# Swapping side chains on a nanobody against a Bacteroidota toxin

The surface this nanobody covers on its target, a toxin from Bacteroidota, is mostly helical, with a little strand alongside. Aliphatic and aromatic side chains lie there among histidines and charged residues.

Target sequence: MAKYRLSNTAKEDLIRIHHYGVQKFGLQQADEYFETFFEYFEVIARRPYSFEAVDFIKKGYRRFVCGSDSIYYKVNEQTVDIMAIVGQQDLKNKL

Starting nanobody: QVQLVESGGGLVQPGRSLRLSCAASGYISDDDFMAWYRQAPGKQRELVASIMGETIAAYADSVKGRFTISRDNGKNTVYLQMNSLKPEDTAVYYCNVVLKGYWGQGTQVTVSS

Structure prediction before any mutation:
Amino acid sequence: MAKYRLSNTAKEDLIRIHHYGVQKFGLQQADEYFETFFEYFEVIARRPYSFEAVDFIKKGYRRFVCGSDSIYYKVNEQTVDIMAIVGQQDLKNKL
Amino acid sequence: QVQLVESGGGLVQPGRSLRLSCAASGYISDDDFMAWYRQAPGKQRELVASIMGETIAAYADSVKGRFTISRDNGKNTVYLQMNSLKPEDTAVYYCNVVLKGYWGQGTQVTVSS
């Protein structure tokens, strides 16, 4: 059974993205976008090596692009650790 | 299969405090995203505060500095400490597990002299 875990940084990113989305786009759109992240976490967990390795950004990391945000993760045996979710507009603050 | 019950609402004077509780009957993961929403008459429901785990929280600008969300995983309960209450805070407050579709029935908070 494929599994993933959220780092504290990824949780902070998710909360920030959701609060921003509610303020700018409304609750329904923000919830839908938030749900999409969890769907993609499941995809990543099922196929952890199918997405771009980004060792040049950080050793051992891979990247899955989700809309204007990117999900950064690493693979540990039977699990995937979701390490950060970075928006194109937030790159200067995270990288 | 989780039921959420809000409590702690009431009628208070401006400037006073209330503490809302949301007790869950059933399993809620430490990673579940929980939130407080409120809806005043004639207005859209708005997000007040959210928490993931015990320490990762965010707040609406209108309540930042006055409200504190916290979570006691041992008691399966989320709290909203509401200080310096204003008449604008008058609403029904709802607890929610985001994306799981679990909502409570709400608790009325009325701030009036």
């Amino acid at each position: 059974m494929a599994k993933y875990r959220l780092s504290n940084t990824a949780k902070e990113d998710l909360i920030r993205i959701h609060h921003y989305g509610v303020q700018k786009f409304g609750l329904q759109q923000a919830d839908e976008y938030f749900e999409t992240f969890f769907e993609y976490f499941e995809v990543i967990a099922r196929r952890p090596y199918s997405f771009e390795a980004v060792d040049f950004i950080k050793k051992g990391y891979r990247r899955f692009v989700c809309g204007s945000d990117s999900i950064y993760y690493k693979v540990n045996e039977q699990t995937v650790d979701i390490m950060a979710i970075v928006g194109q507009q937030d790159l200067k603050n995270k990288l | 299969q989780v039921q959420l019950v809000e409590s702690g609402g009431g009628l208070v004077q401006p400037g006073r405090s209330l503490r809302l509780s949301c007790a869950a009957s059933g399993y809620i993961s430490d990673d579940d995203f929980m939130a407080w929403y409120r809806q005043a008459p004639g207005k859209q429901r708005e997000l007040v505060a959210s928490i993931m785990g015990e320490t990762i929280a965010a707040y609406a600008d209108s309540v930042k500095g006055r409200f504190t969300i916290s979570r006691d995983n041992g008691k399966n309960t989320v709290y909203l400490q509401m200080n310096s209450l204003k008449p604008e805070d008058t609403a029904v407050y709802y607890c929610n597990v985001v994306l799981k579709g679990y909502w409570g029935q709400g608790t009325q908070v009325t701030v009036s002299s």

All structures and binding outcomes here are computed predictions, not experimental measurements. Residues are numbered sequentially along each chain, without an antibody numbering scheme. Each trial makes its swaps in the incumbent, the best binder so far, and is judged against it.

## Trial 1: Ser50→Gln and Ile51→Phe

At a glance, Ser50→Gln with Ile51→Phe seems to hurt predicted binding badly. In the binder's CDR2, Ser50 hydrogen-bonds to target His19, while Ile51 only grazes target Ile15. The variant has no reliable bound structure to inspect, but both replacements are larger, so crowding is plausible. The incumbent stays.

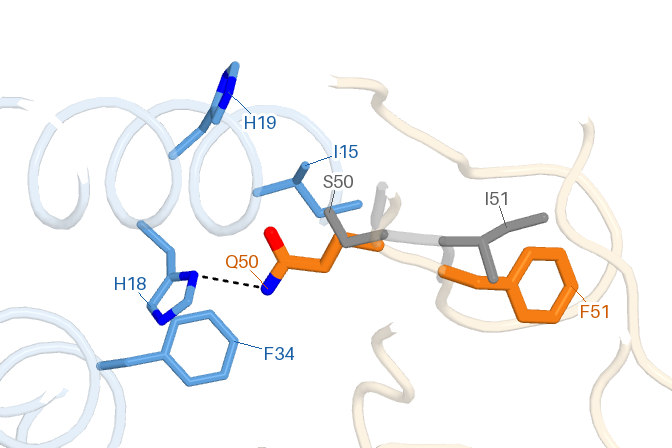
Ser50→Gln and Ile51→Phe, with old side chains in gray, new ones in orange, and target Ile15, His18, His19 and Phe34 in blue. Here and below, any dashes link polar atoms that lie close in one sampled model; some don't hold up in repeat predictions, and the text doesn't count them.

## Trial 2: Met52→Leu and Ala58→Ser

The predicted outcome for Met52→Leu with Ala58→Ser, against the incumbent, is a large loss. In CDR2, Met52 rests against target Lys11, Ile15 and Phe34, and Ala58 meets target His19 through packing and a backbone hydrogen bond. The variant cannot be placed with confidence. Leucine's shorter reach or serine's polarity could be responsible.

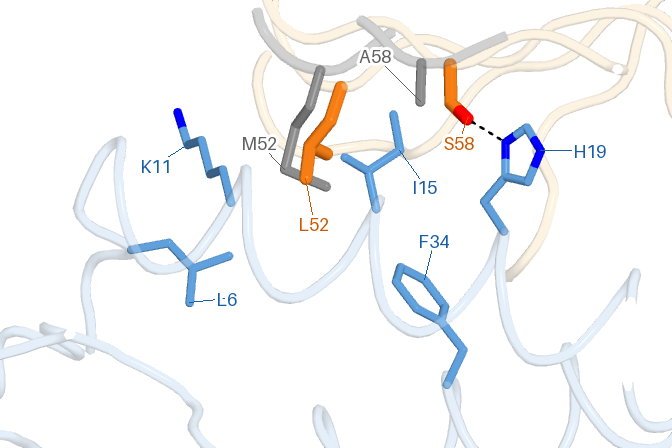
Met52→Leu and Ala58→Ser beside target Lys11, Ile15, His19 and Phe34.

## Trial 3: Ser50→Ala and Tyr59→Asp

Ser50→Ala with Tyr59→Asp leaves the nanobody a much weaker predicted binder. Alanine lacks the hydroxyl that bonds to target His19, and aspartate puts a charge where CDR2's Tyr59 just brushes that histidine. No dependable pose emerges, and either swap may be at fault.

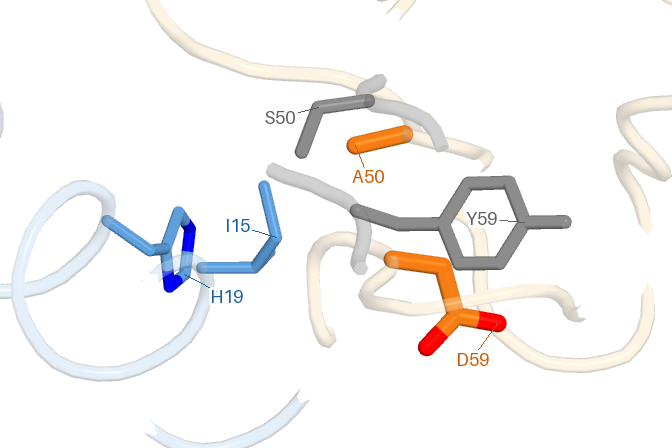
Ser50→Ala and Tyr59→Asp near target Ile15 and His19.

## Trial 4: Ile51→Leu and Ile56→Leu

Ile51→Leu with Ile56→Leu seems to hurt modelled binding severely. Ile51 hardly reaches the toxin, but Ile56, also in CDR2, lies along target Asn8, Lys11, Glu12 and Ile15. The variant's placement is uncertain. Leucine matches isoleucine in size but branches farther from the backbone, so shape probably matters.

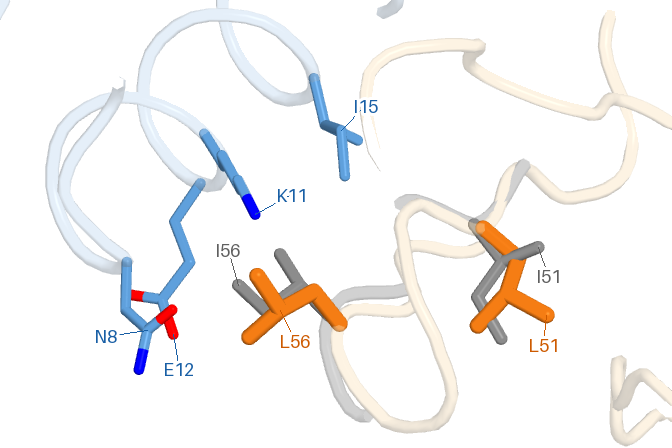
Ile51→Leu and Ile56→Leu with target Asn8, Lys11, Glu12 and Ile15.

## Trial 5: Ile56→Leu

For Ile56→Leu alone, the computed outcome is a loss. Isoleucine's fit along the target helix gives way to an unresolved pose. The setback is smaller than in trial 4, suggesting that Ile51→Leu adds harm of its own there.

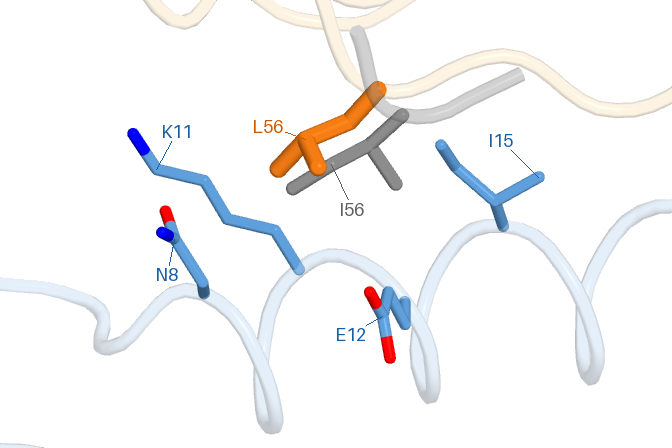
Ile56→Leu beside target Asn8, Lys11, Glu12 and Ile15.

## Trial 6: Ala58→Val and Tyr59→Asp

Ala58→Val with Tyr59→Asp makes for a far weaker predicted binder. Both original residues sit by target His19, and their replacements cannot be located reliably. Sharing Tyr59→Asp with trial 3 casts suspicion on aspartate, though neither trial isolates it.

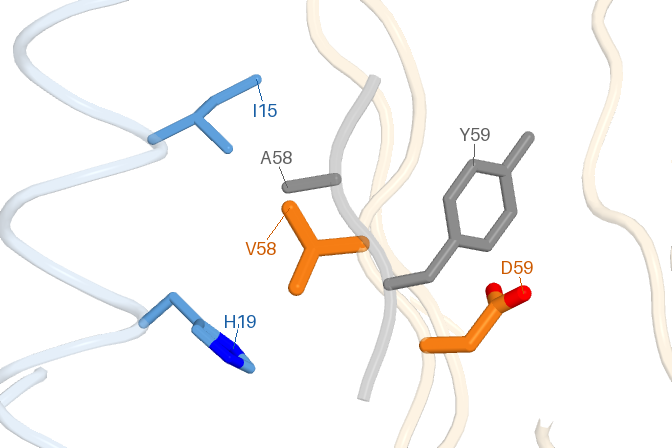
Ala58→Val and Tyr59→Asp near target Ile15 and His19.

## Trial 7: Ala58→Tyr

On a quick look, Ala58→Tyr seems neutral for predicted binding. Tyrosine still touches target His19 and extends to Ile15 and Arg16, but the backbone hydrogen bond disappears. The added packing may roughly repay that loss. The starting design remains the incumbent.

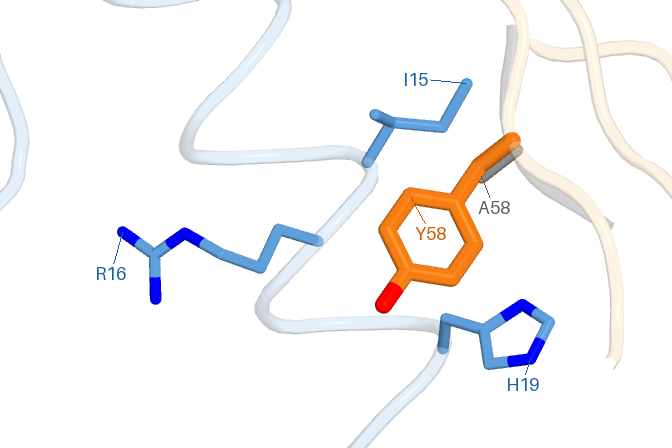
Ala58→Tyr with target Ile15, Arg16 and His19.

## Trial 8: Ala58→Leu and Tyr59→His

The predicted outcome for Ala58→Leu with Tyr59→His is a gain, and both swaps carry forward. Leu58 gives up the backbone hydrogen bond but settles against target Ile15 as well as His19. His59, like tyrosine, only skims target His19. Hydrophobic contact with Ile15 is an appealing explanation, although the swaps are not separated here.

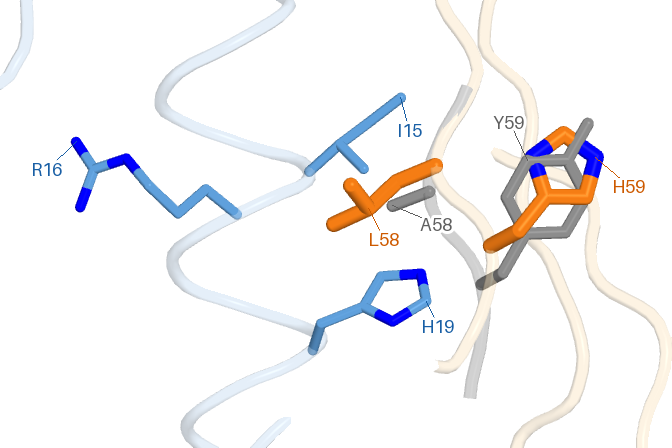
Ala58→Leu and Tyr59→His with target Ile15, Arg16 and His19.

## Trial 9: Leu58→Tyr

Leu58→Tyr leaves a much weaker binder in the prediction. Leucine's packing against target Ile15 and His19 has no trustworthy counterpart in the variant. Tyr58 is tolerated beside Tyr59 in trial 7, so its effect may depend on its neighbor. The contacts do not say why.

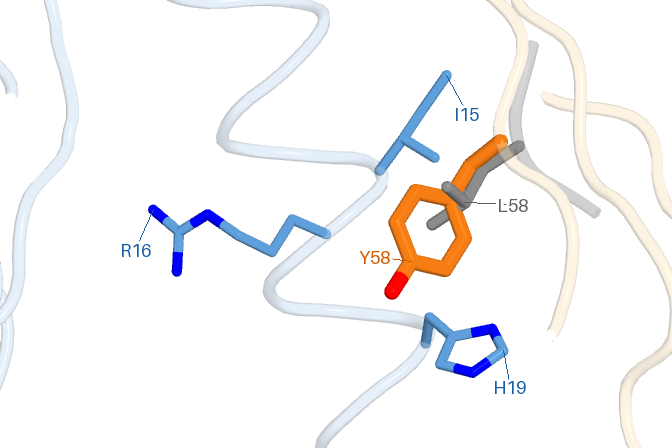
Leu58→Tyr beside target Ile15, Arg16 and His19.

## Trial 10: Leu99→Val

Leu99→Val appears to make little difference to modelled binding. In CDR3, Leu99 leans on target Phe34, Glu35 and Phe38. The shorter valine loses only Phe38, which suggests that this particular contact is dispensable. The incumbent keeps leucine.

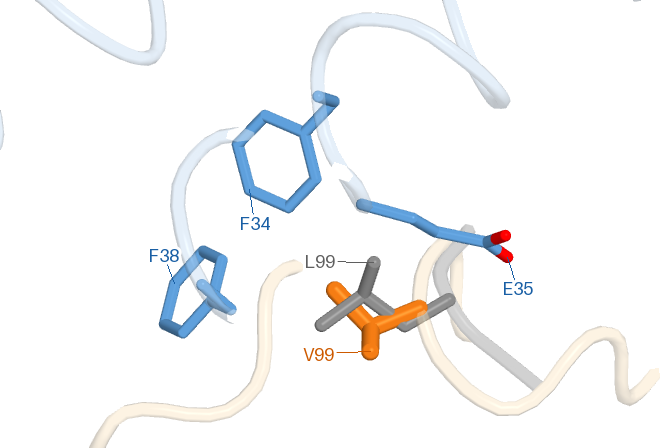
Leu99→Val with target Phe34, Glu35 and Phe38.

## Trial 11: Ile56→Leu and Leu58→Phe

Against the incumbent, Ile56→Leu with Leu58→Phe comes out as a large predicted loss. The original pair spans the target helix from Asn8 to His19, whereas the variant finds no convincing pose. Ile56→Leu is already suspect, and a rigid ring at binder position 58 may compound the trouble.

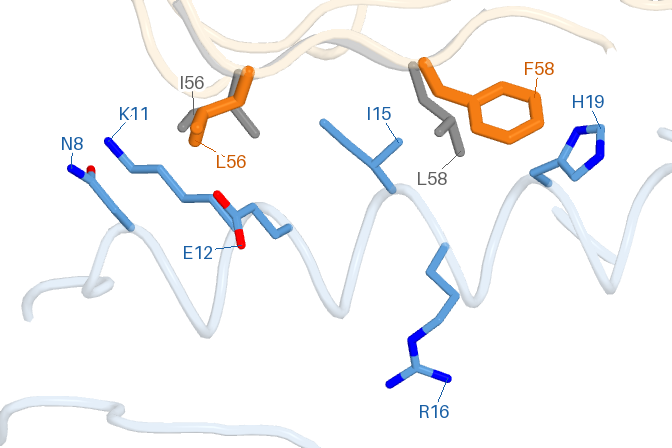
Ile56→Leu and Leu58→Phe along target Asn8, Lys11, Glu12, Ile15, Arg16 and His19.

## Trial 12: Ile56→Leu

Ile56→Leu, now alongside Leu58 and His59, leaves a weaker predicted binder. Leucine keeps isoleucine's contacts with target Lys11 and Glu12 but loses Asn8, so isoleucine's branching probably fits this helix better. The steeper drop in trial 11 points to an extra cost from Phe58.

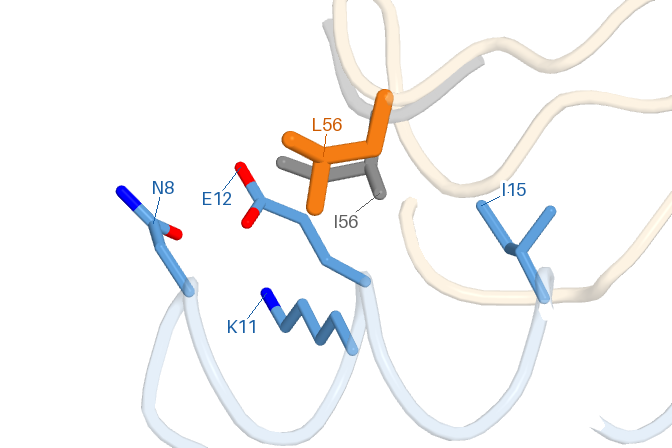
Ile56→Leu near target Asn8, Lys11, Glu12 and Ile15.

## Trial 13: Met52→Phe and Leu58→Ala

Met52→Phe with Leu58→Ala seems to hurt predicted binding. Phe52 retains methionine's contacts with target Lys11 and Phe34 and adds Leu6, Leu14 and Phe38. Ala58 still touches target Ile15 and His19, though with less side chain to bury. Either the ring's wider reach brings no benefit, or trimming Leu58 may outweigh it.

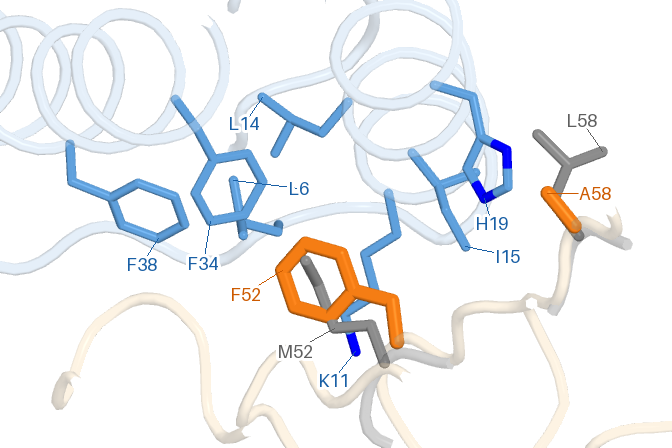
Met52→Phe and Leu58→Ala among target Leu6, Leu14, Ile15, His19, Phe34 and Phe38.

## Trial 14: Met34→Val and Met52→Ile

The computed outcome for Met34→Val with Met52→Ile is a gain, and both join the incumbent. Binder position 34, in CDR1, makes no lasting target contact before or after. Ile52 keeps target Lys11 and trades Phe34 for Ile15. Meanwhile, binder Phe33 leaves target His18 and picks up Leu14 and Phe38. The compact replacements may reseat the loops on this hydrophobic patch, but neither can take sole credit.

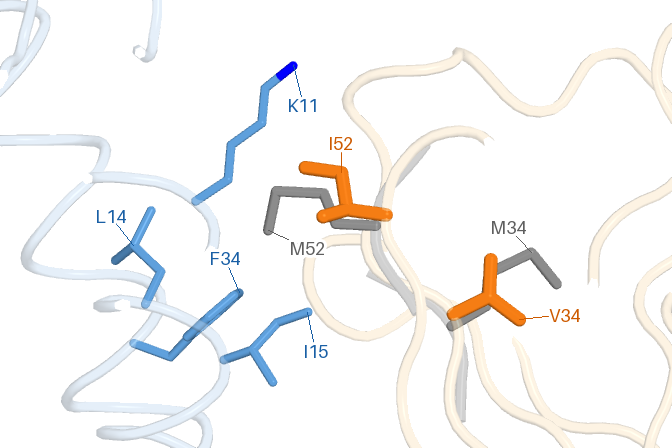
Met34→Val and Met52→Ile with target Lys11, Leu14, Ile15 and Phe34.

## Trial 15: Phe33→Ile and Leu58→Ala

Phe33→Ile with Leu58→Ala is expected to leave the binder weaker. In CDR1, Phe33 covers target Leu14, Ile15, Phe34 and Phe38, of which Ile33 keeps only Phe34. Ala58 misses target Arg16, which the incumbent's Leu58 now reaches. Binder Asp31 gains target Leu6, apparently too little to offset the thinner packing.

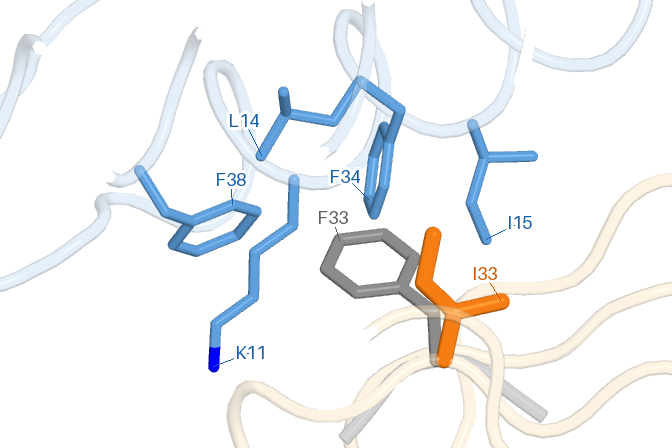
Phe33→Ile with target Lys11, Leu14, Ile15, Phe34 and Phe38.

## Trial 16: Phe33→Arg

Phe33→Arg looks very damaging to predicted binding. The ring's hydrophobic contacts give way to an uncertain pose. Burying a charge among target Leu14, Ile15, Phe34 and Phe38, near the positive Lys11, is probably costly.

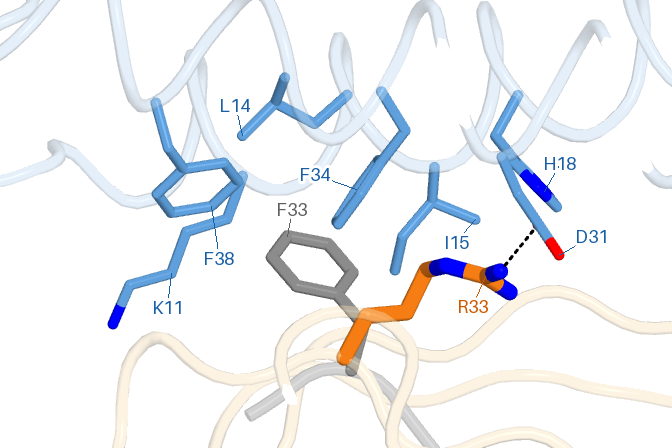
Phe33→Arg among target Lys11, Leu14, Ile15, Phe34 and Phe38.

## Trial 17: Ile52→Leu and Leu58→Ser

The modelled result for Ile52→Leu with Leu58→Ser is a heavy loss. Both incumbent residues press on target Ile15, and the variant has no well-defined placement. Altered branching or added polarity could spoil that packing. As in trial 2, Leu52 and Ser58 arrive together, so the blame cannot be divided.

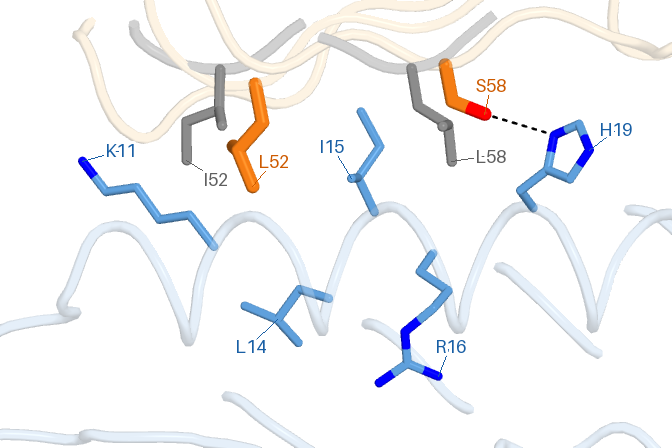
Ile52→Leu and Leu58→Ser beside target Lys11, Leu14, Ile15, Arg16 and His19.

## Trial 18: Phe33→Ile

Phe33→Ile alone leaves the nanobody a far stronger predicted binder, and the swap is kept. Ile33 holds target Ile15 and Phe34, gains His18, and releases Leu14 and Phe38. Its neighbors fill in, perhaps using room the ring vacates: binder Ile52 reaches target Leu14, and binder Asp31 reaches target Leu6 and Phe38. Trial 15 differs only in having Ala58, so Leu58 matters greatly in this setting.

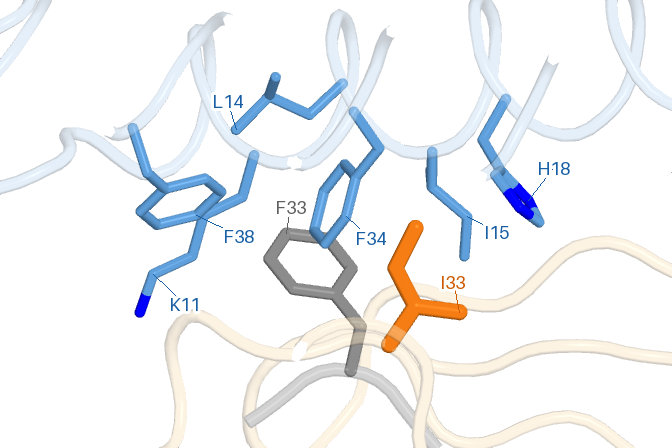
Phe33→Ile among target Leu14, Ile15, His18, Phe34 and Phe38.

## The resulting design

The best design comes from trial 18 and carries Phe33→Ile, Met34→Val, Met52→Ile, Ala58→Leu and Tyr59→His. It is predicted to bind far better than the start, with a confidently modelled interface.

Final sequence: QVQLVESGGGLVQPGRSLRLSCAASGYISDDDIVAWYRQAPGKQRELVASIIGETIALHADSVKGRFTISRDNGKNTVYLQMNSLKPEDTAVYYCNVVLKGYWGQGTQVTVSS

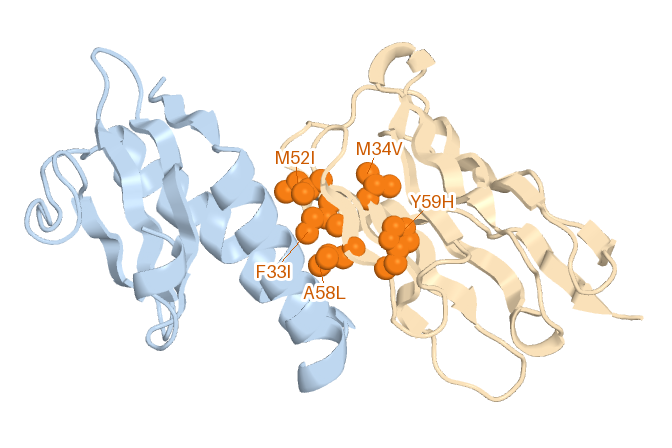
The whole final complex, with the target pale blue, the binder pale orange, and side chains that differ from the start as orange spheres.

## What this target wants

The predictions favor branched aliphatic side chains around target Ile15, supplied by binder Ile33, Ile52 and Leu58, with Ile56 farther along the same helix. Binder Asp31 provides the negative partner in a salt bridge with target Lys11.

In CDR3, Val98 and Leu99 cover target Phe34, and valine serves about as well at position 99. The framework contributes untested hydrophobic contacts: Tyr37 and Trp103 meet target Leu27, and Leu47 meets target His19 and Val22. Binder Val34 and His59 arrive in successful pairs, so their own worth is unknown.

In the binder, the predictions argue against arginine at 33, leucine at 56, alanine at 58 alongside Ile33, and tyrosine or phenylalanine at 58 alongside His59. Pairs that alter Ser50 or Ile51, introduce Asp59, or combine Leu52 with Ser58 also fare poorly. Overall, side chains that fit together seem to count for more here than the reach of any single large one.